Client: The target is a DUF4974 domain-containing protein from Paludibacter: MNYRKWTLTFFFITTFTVAQSQNIGKTKLEWNYNGTLDNVLKAIGDDYNIHFVYDSLQLQNINVTYYAFEENTLSRLFDEWKNQWNLFSYVEKDRTVLITNKPLTHNERKERITELTKK
The starting antibody Fv, numbered sequentially along each chain, is: VH: QVQLVQSGPEVKKPGASVKVSCKASGYTFKYAYYSWVRQAPGQGLEWLGWISDYDGKTNYAQKFQGRVTMTTDTSTSTASMELRSLRSDDTAVYYCARFSPFISEVKGSNQPTEYLPWGQGTLVTVSS VL: DIQMTQSPVSLSASVGDRVTITCRASQSIGGYLNWYQQKPGRAPKLLIYYANNLQTGGPSRFSGRGSETEFSLTISSLQPEDFATYYCQQLYKGTLTFGQGTKLEIK

Predicted complex (target, then binder):
Amino acid sequence: MNYRKWTLTFFFITTFTVAQSQNIGKTKLEWNYNGTLDNVLKAIGDDYNIHFVYDSLQLQNINVTYYAFEENTLSRLFDEWKNQWNLFSYVEKDRTVLITNKPLTHNERKERITELTKK
Amino acid sequence: QVQLVQSGPEVKKPGASVKVSCKASGYTFKYAYYSWVRQAPGQGLEWLGWISDYDGKTNYAQKFQGRVTMTTDTSTSTASMELRSLRSDDTAVYYCARFSPFISEVKGSNQPTEYLPWGQGTLVTVSS
Amino acid sequence: DIQMTQSPVSLSASVGDRVTITCRASQSIGGYLNWYQQKPGRAPKLLIYYANNLQTGGPSRFSGRGSETEFSLTISSLQPEDFATYYCQQLYKGTLTFGQGTKLEIK
Repeated sequence: MNYRKWTLTFFFITTFTVAQSQNIGKTKLEWNYNGTLDNVLKAIGDDYNIHFVYDSLQLQNINVTYYAFEENTLSRLFDEWKNQWNLFSYVEKDRTVLITNKPLTHNERKERITELTKK
Repeated sequence: QVQLVQSGPEVKKPGASVKVSCKASGYTFKYAYYSWVRQAPGQGLEWLGWISDYDGKTNYAQKFQGRVTMTTDTSTSTASMELRSLRSDDTAVYYCARFSPFISEVKGSNQPTEYLPWGQGTLVTVSS
Repeated sequence: DIQMTQSPVSLSASVGDRVTITCRASQSIGGYLNWYQQKPGRAPKLLIYYANNLQTGGPSRFSGRGSETEFSLTISSLQPEDFATYYCQQLYKGTLTFGQGTKLEIK
């Protein structure tokens, strides 16, 4: 009886963790954002508890205005960034999103995150 | 340059249907909304609805629910609007416009980002 | 449905005049409002987006103000080419309704 309770608790913890990780891309934008893409990423990160990792110099020249015209997901923005500026968004563990200007392998993503967070 | 080129004028009898097409070229954002707007002679602008070519989602103005169907073909960059059960008061110029709620510009670019370009319009005449 | 009410319906003014056109929404729409200029026989042309952003390449004499329910378009010094009909359009929560239009005639 008790060890089956433990199994159910583990299932809920695992399901909740996977749902949060898979849901970053499904995050719906509820606020207007206006400014440089660098500043907009900081604002989105603060609003939705997302750790964006990127080279800020790569984003300083891009100005954006995003409105919640209808419910649009963060994945829709990732697609627009890729289409417009060749920016690649990788959802990683611990609610981290790596943004790069070229496609990266899994090992290259881990290395790049370490490099950009070494401050 | 962003261009929206619409199909040619149409003359229809009451009760018929009309399909107007809108071909887009030269745009920078791959997915967008196509809005359809009409203007009867001497009248203001009237919105019919929009379609998203990202996911095919539509939203029709209540006045046109049941009479309008909008489609897109992403492979040809073409949006289409069909209006059924035509009446004489459907006589108007029909416009398409392409837009995104994700407006962006790059500093130092010499090319202006054109937001919400419109097609040239398509005259649809409905007469007996 | 969100109703957009423009005033005045028509306006006559002289070259060099400062002109203000207003648009009122029946409910709050935040900043989700565009302004269009339409000349006779031509498609409408976007002038102002998101209440106060001048479309790239647009004349600096045009400005937009307002939020929520009250919006205005101002031409600081009217030019002969500004003879046109002006429309506001709301884009709030997936509907795209227009005001009735304001016809601007140059004296």

Consultant: All structures and binding effects here are inferred by computation, not observed.

Client: Would the antibody bind better or worse after VH F102L/V106L and VL L91M?

Consultant: Far worse, by prediction, with no reliable pose. Originally, VH F102 nestles among target Y66, N72, R76, L77 and E80, VH V106 grazes the target, and VL L91 meets target F69. Leucine may underfill the ring's site, though no mutation is tested alone.

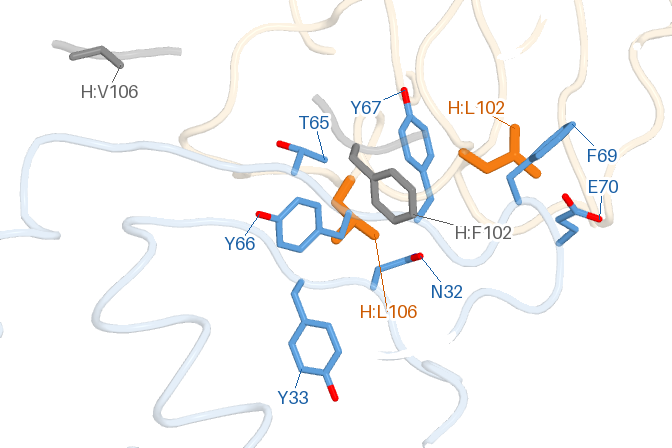
VH F102L/V106L overlaid on the earlier pose near target Y66, Y67 and F69, with old side chains gray, new ones orange and target residues blue. Throughout, dashed lines are the polar contacts of just the one model drawn; only those that persist from model to model count as bonds in the text.

Client: Should the target be bound less tightly after VH F99H/S104T?

Consultant: Yes, much less tightly in the prediction, which settles on no clear arrangement. VH F99 lies against target F69, while VH S104 fits against target V64 and W85 and hydrogen-bonds to Q84. A more polar ring or an extra methyl could disturb these fits.

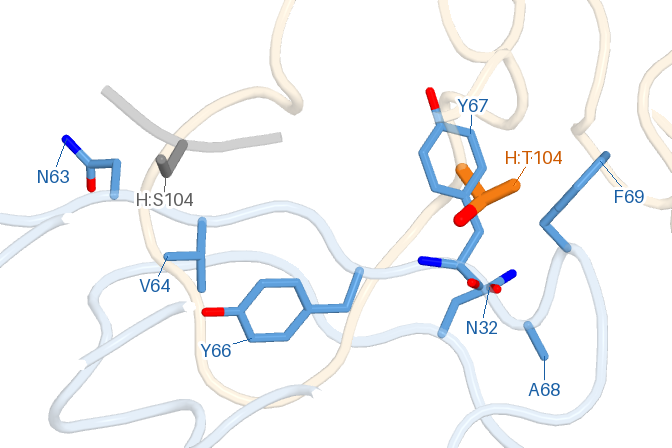
VH S104T overlaid on the earlier pose near target N63, V64 and Y66.

Client: Is VH F29S/K107I predicted to be stronger or weaker than the starting design?

Consultant: Much stronger, so it becomes the current lead. In CDR-H1, VH F29 only brushed the target, whereas serine hydrogen-bonds to target E80. Its neighbors engage too, VH K30 and Y31 both reaching target D79. In CDR-H3, VH I107 keeps the backbone bond to target N61 and adds packing on N61 and N63, plausibly because branched side chains suit strand pairing. Either mutation could drive the gain.

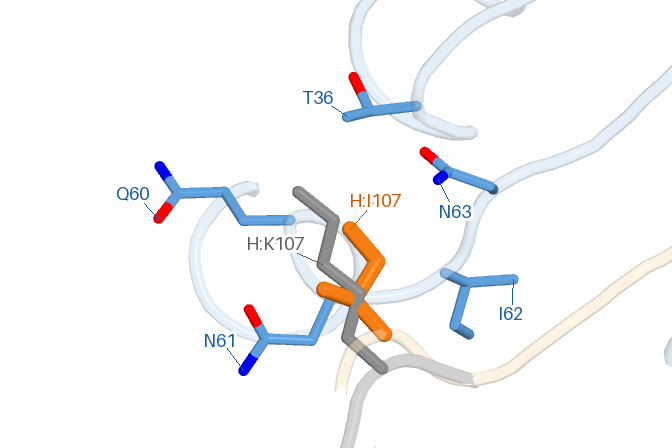
VH K107I beside target N61, I62 and N63.

Client: Is VH P101R/I103L expected to be worse at binding than the current lead?

Consultant: Yes, far worse. VH P101 and I103 made backbone bonds to target Y67 and T65. Arginine forms salt bridges with target E70 and E80, but approaches the positive R76 and pairs with T65 instead, while leucine hardly makes contact. The pose moves and CDR-H1 contacts break, suggesting that salt bridges cannot compensate for displaced strand pairing.

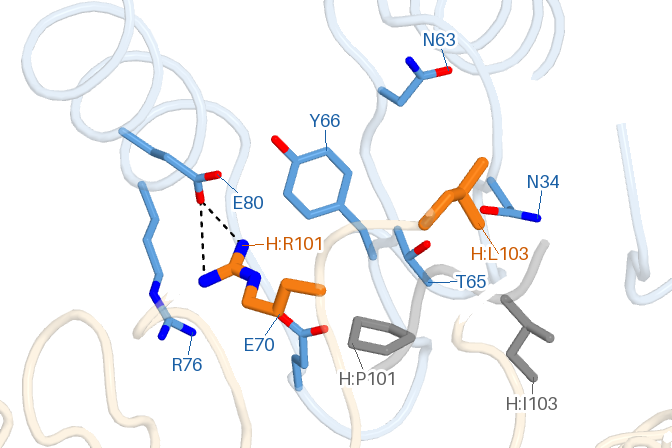
VH P101R/I103L near target T65, E70, R76 and E80, with the old binder overlaid on the new pose.

Client: Would VH Y31D/Y33A/Y115F be worth keeping for binding?

Consultant: No, predicted binding falls sharply, and the pose is uncertain. VH Y31 covered target R76, D79 and E80, VH Y33 rested on target F69, and VH Y115 had no lasting contact. Removing those contacting rings and putting aspartate beside acidic residues are the likely costs.

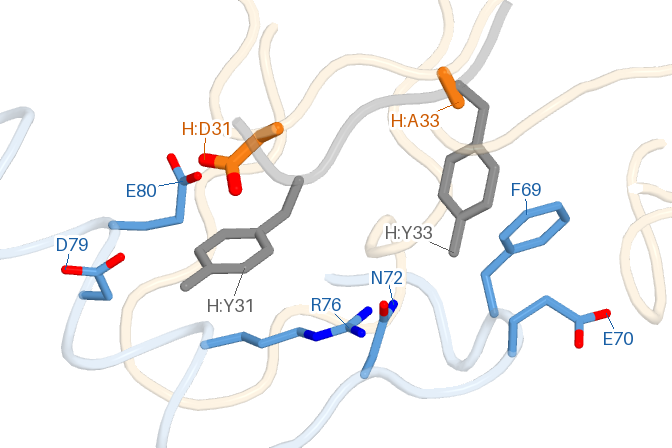
VH Y31D/Y33A overlaid on the earlier pose near target F69, D79 and E80.

Client: Would binding be better or worse after VH Y54H and VL N53D?

Consultant: Neither, it should be similar, and the current lead stays. Histidine preserves the tyrosine's packing on target R76 and adds a hydrogen bond. VL 53 remains marginal near target N34, while VL Y50 loses a bond to target Y67. These small changes may cancel.

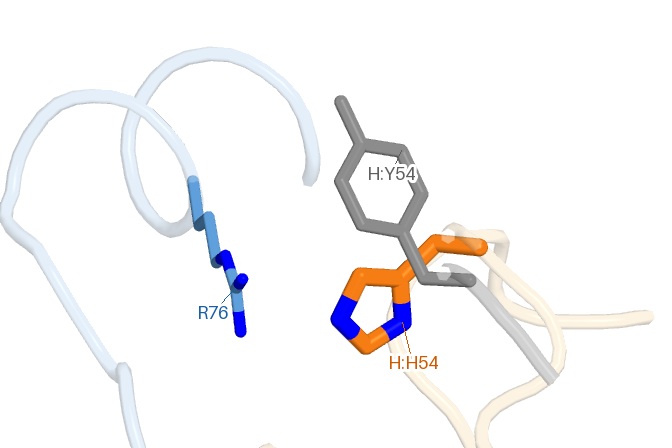
VH Y54H beside target R76.

Client: Should the target be held less tightly after VH Y33N and VL Y49F/L96T?

Consultant: Yes, far less tightly by prediction, with no dependable structure. VH Y33 and, more loosely, VL L96 touched target F69, while framework residue VL Y49 met target T65. Smaller polar side chains probably cover F69 poorly.

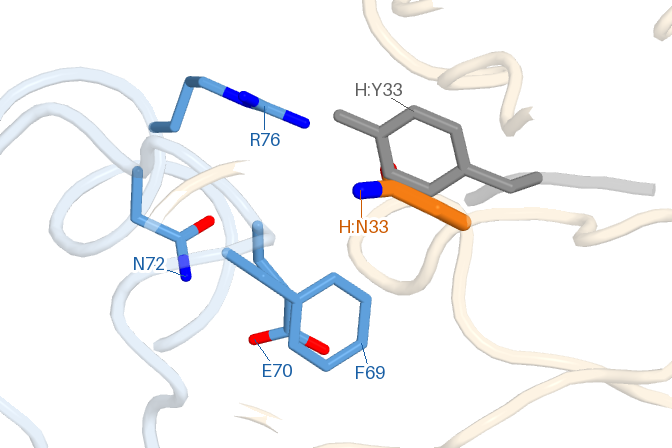
VH Y33N near target F69, E70 and N72.

Client: Is VH P101V with VL G31K/G94K a stronger or weaker binder than the current lead?

Consultant: Much weaker computationally, and its placement is unresolved. VH P101 paired with target Y67 and packed on N72, whereas both VL glycines had little or no contact. Proline's rigidity may shape CDR-H3 for pairing, but the lysines cloud that inference.

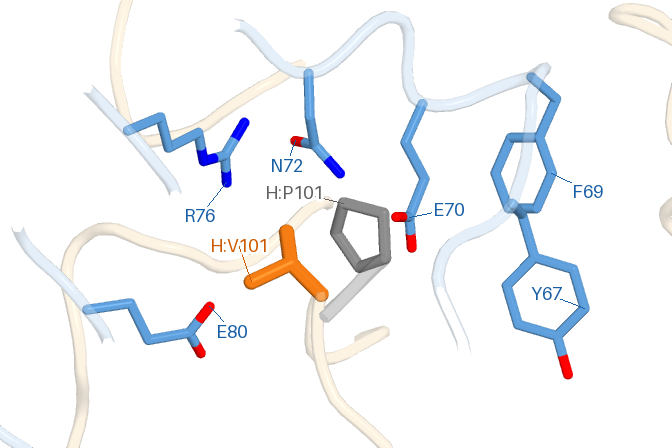
VH P101V near target Y67, F69 and N72.

Client: Is VH E105V/L116F worse at binding than the current lead?

Consultant: No, it is predicted to be better, and both mutations carry forward. VH 105 keeps its backbone bond to target N63, and VH 116 has no persistent contact before or after. VH S29 loses its bond to target E80, but VH S104 gains one to W85, which VH V106 now packs against. Valine's preference for strands may steady the loop.

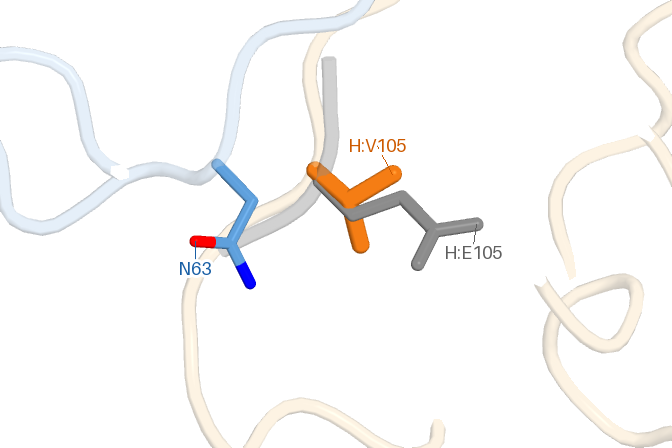
VH E105V beside target N63.

Client: Would VH S29H/Y31E/W50R be worth adopting?

Consultant: No, modelled binding declines steeply. VH H29 bonds to target E80 and packs on Q84, improving on serine's light touch. However, glutamate forfeits VH Y31's hold on target R76, D79 and E80, and arginine loses VH W50's packing on F69 and E70. Those aromatic surfaces seem to matter more.

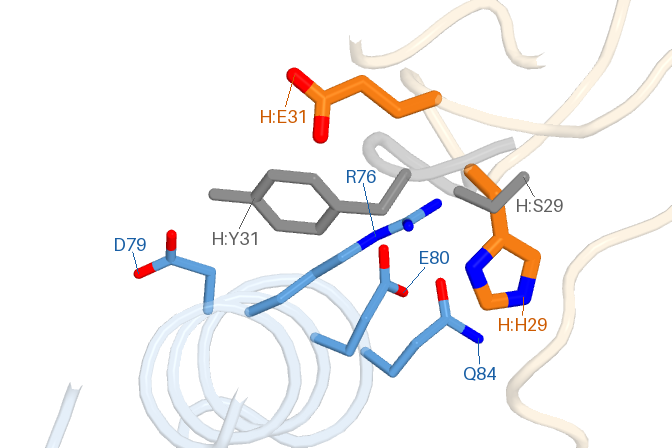
VH S29H/Y31E near target R76, D79, E80 and Q84.

Client: Would the antibody bind better or worse after VH T28N/F102W?

Consultant: Far worse, the prediction says. VH 28 stays peripheral, and tryptophan contacts the same target residues as phenylalanine. Yet VH K30 and Y31 lose backbone bonds to target E80, and VH P101 leaves target Y66. The larger ring may crowd a site sized for phenylalanine.

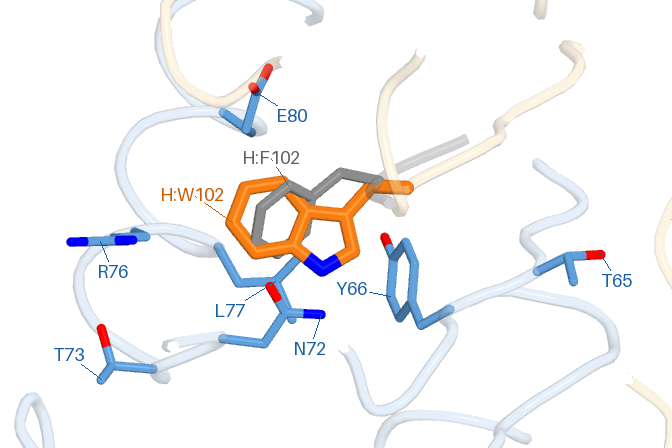
VH F102W among target Y66, N72, R76, L77 and E80.

Client: Is the target expected to be bound less tightly after VH Y31N/Y33R?

Consultant: Yes, much less. Of VH Y31's contacts, asparagine retains only target R76. Arginine still meets target F69 and forms a salt bridge with E71, but loses VH Y33's hydrogen bonds to E70 and N72. These tyrosines apparently combine packing and hydrogen bonding in ways their replacements cannot.

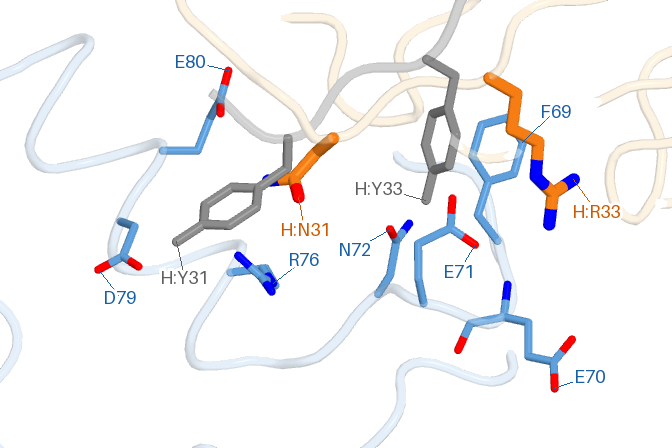
VH Y31N/Y33R near target F69, E71, R76 and D79.

Client: Is VH S29M/F116Y stronger or weaker than the current lead?

Consultant: Much weaker, as modelled. Methionine loses serine's faint contact with target E80 and Q84, while the new tyrosine just reaches target Y67. VL Y49 and N53 also let go of target T65 and N34. The local changes do not readily explain so large a drop.

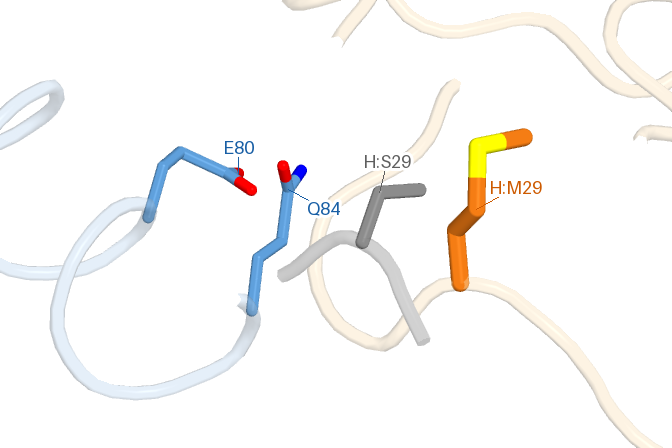
VH S29M near target E80 and Q84.

Client: Is VH I103D/V106F worse at binding than the current lead?

Consultant: Yes, it is predicted to be far worse, without a trustworthy pose. VH I103 paired with target T65 and packed on T65 and Y67, while VH V106 leaned on target W85. Aspartate suits strands and nonpolar packing poorly, and phenylalanine may be too bulky.

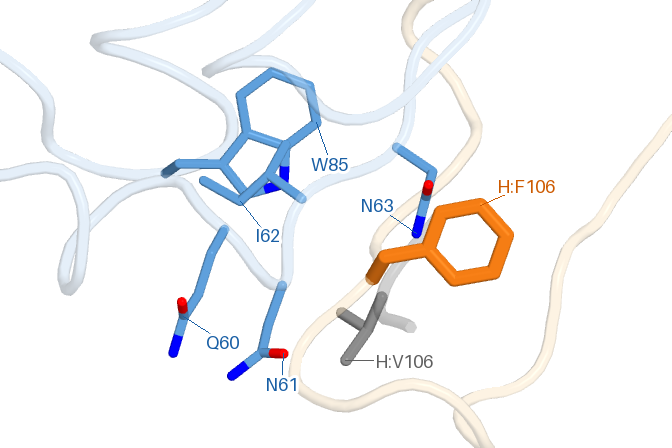
VH V106F near target N61, I62 and W85.

Client: Would VH E114D with VL Y32V be worth keeping?

Consultant: Yes, predicted binding improves, making this the current lead. VH 114 has no stable contact in either form. Valine retains VL Y32's packing on target N32 and Y67, but gives up its hydrogen bonds to N32 and A68. Those bonds seem dispensable, though the contacts leave the gain unexplained.

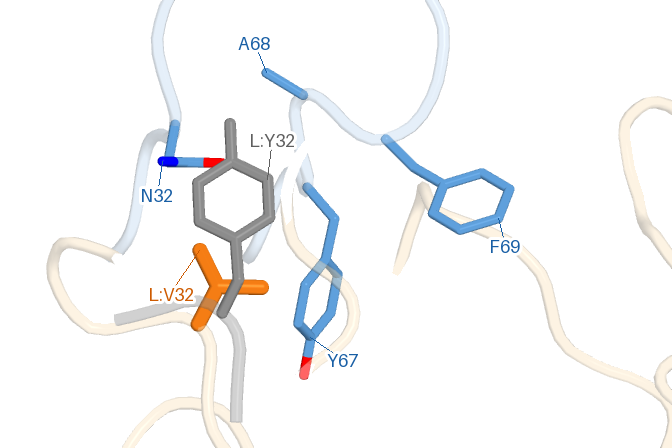
VL Y32V beside target N32, Y67 and A68.

Client: Would binding be better or worse after VH Y31H and VL V32D?

Consultant: Worse, according to the prediction. Histidine packs where VH Y31 did but lacks its hydrogen bonds to target D79 and E80, and VH K30 loses its salt bridge to D79. Aspartate bonds to target N32 but abandons valine's packing on Y67. Either exchange could be responsible.

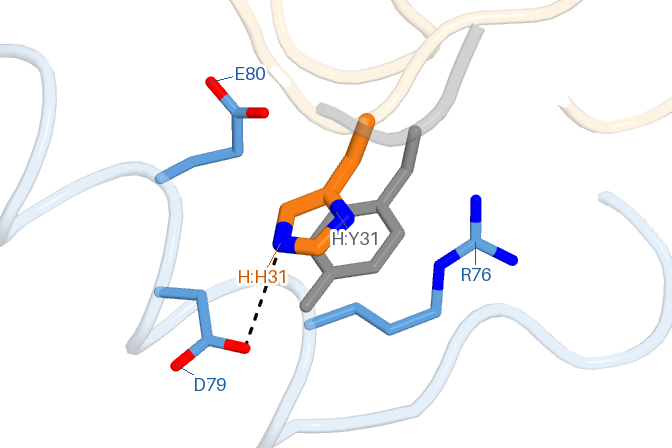
VH Y31H beside target R76, D79 and E80.

Client: Will the target be bound less tightly after VH N110S and VL G30E/G94K?

Consultant: No, it is predicted to be bound more tightly, and these mutations are kept. VH 110 stays out of regular contact, VL E30 newly skims target W31 and N32, and VL K94 retains glycine's backbone bond to target F69. VL Y50 gains packing on target Y33. The cause is unclear, but G94K is evidently tolerated here, pointing toward its partners in the earlier mutant that contained it.

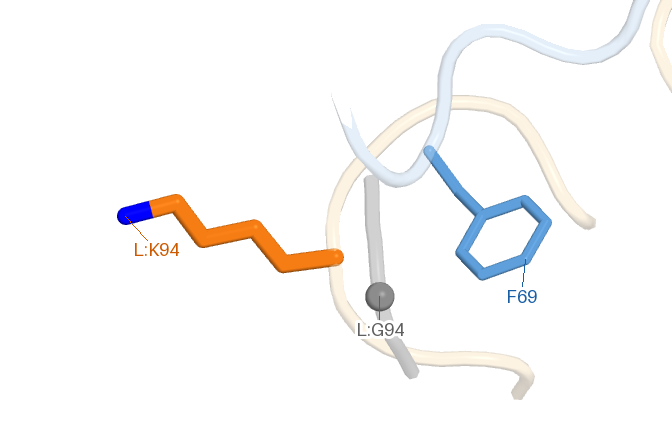
VL G94K beside target F69.

Client: Which design is best overall?

Consultant: This one, carrying VH F29S/E105V/K107I/N110S/E114D/L116F and VL G30E/Y32V/G94K. It has a confidently modelled interface and is predicted to bind far better than the start: VH: QVQLVQSGPEVKKPGASVKVSCKASGYTSKYAYYSWVRQAPGQGLEWLGWISDYDGKTNYAQKFQGRVTMTTDTSTSTASMELRSLRSDDTAVYYCARFSPFISVVIGSSQPTDYFPWGQGTLVTVSS VL: DIQMTQSPVSLSASVGDRVTITCRASQSIEGVLNWYQQKPGRAPKLLIYYANNLQTGGPSRFSGRGSETEFSLTISSLQPEDFATYYCQQLYKKTLTFGQGTKLEIK

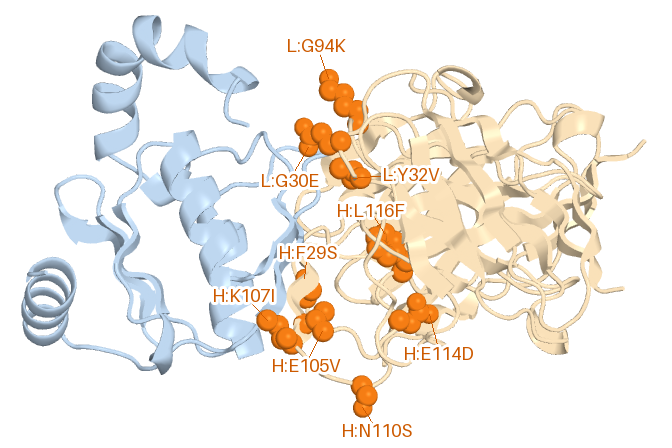
The final complex, with target pale blue, binder pale orange and side chains that differ from the start as orange spheres.

Client: What does this target want from a binder?

Consultant: The predictions favor a CDR-H3 that pairs like a strand, with the backbones of VH 101, 103, 105 and 107 bonding to target Y67, T65, N63 and N61. Proline suits the first position and branched nonpolar residues the others. Phenylalanine fits VH 102, between target Y66 and the R76–E80 helix, while compact VH S104 and V106 meet target W85.

They also favor aromatics at VH 33, 50 and 99 around target F69. At the helix, they prefer serine at VH 29, lysine at VH 30 and tyrosine at VH 31, facing target D79 and E80. Valine at VL 32 suffices against target N32 and Y67.

The changes to avoid are resizing VH F102, replacing VH P101, Y31 or Y33, and trading packing for charge. Since mutations came in groups, each preference remains an inference.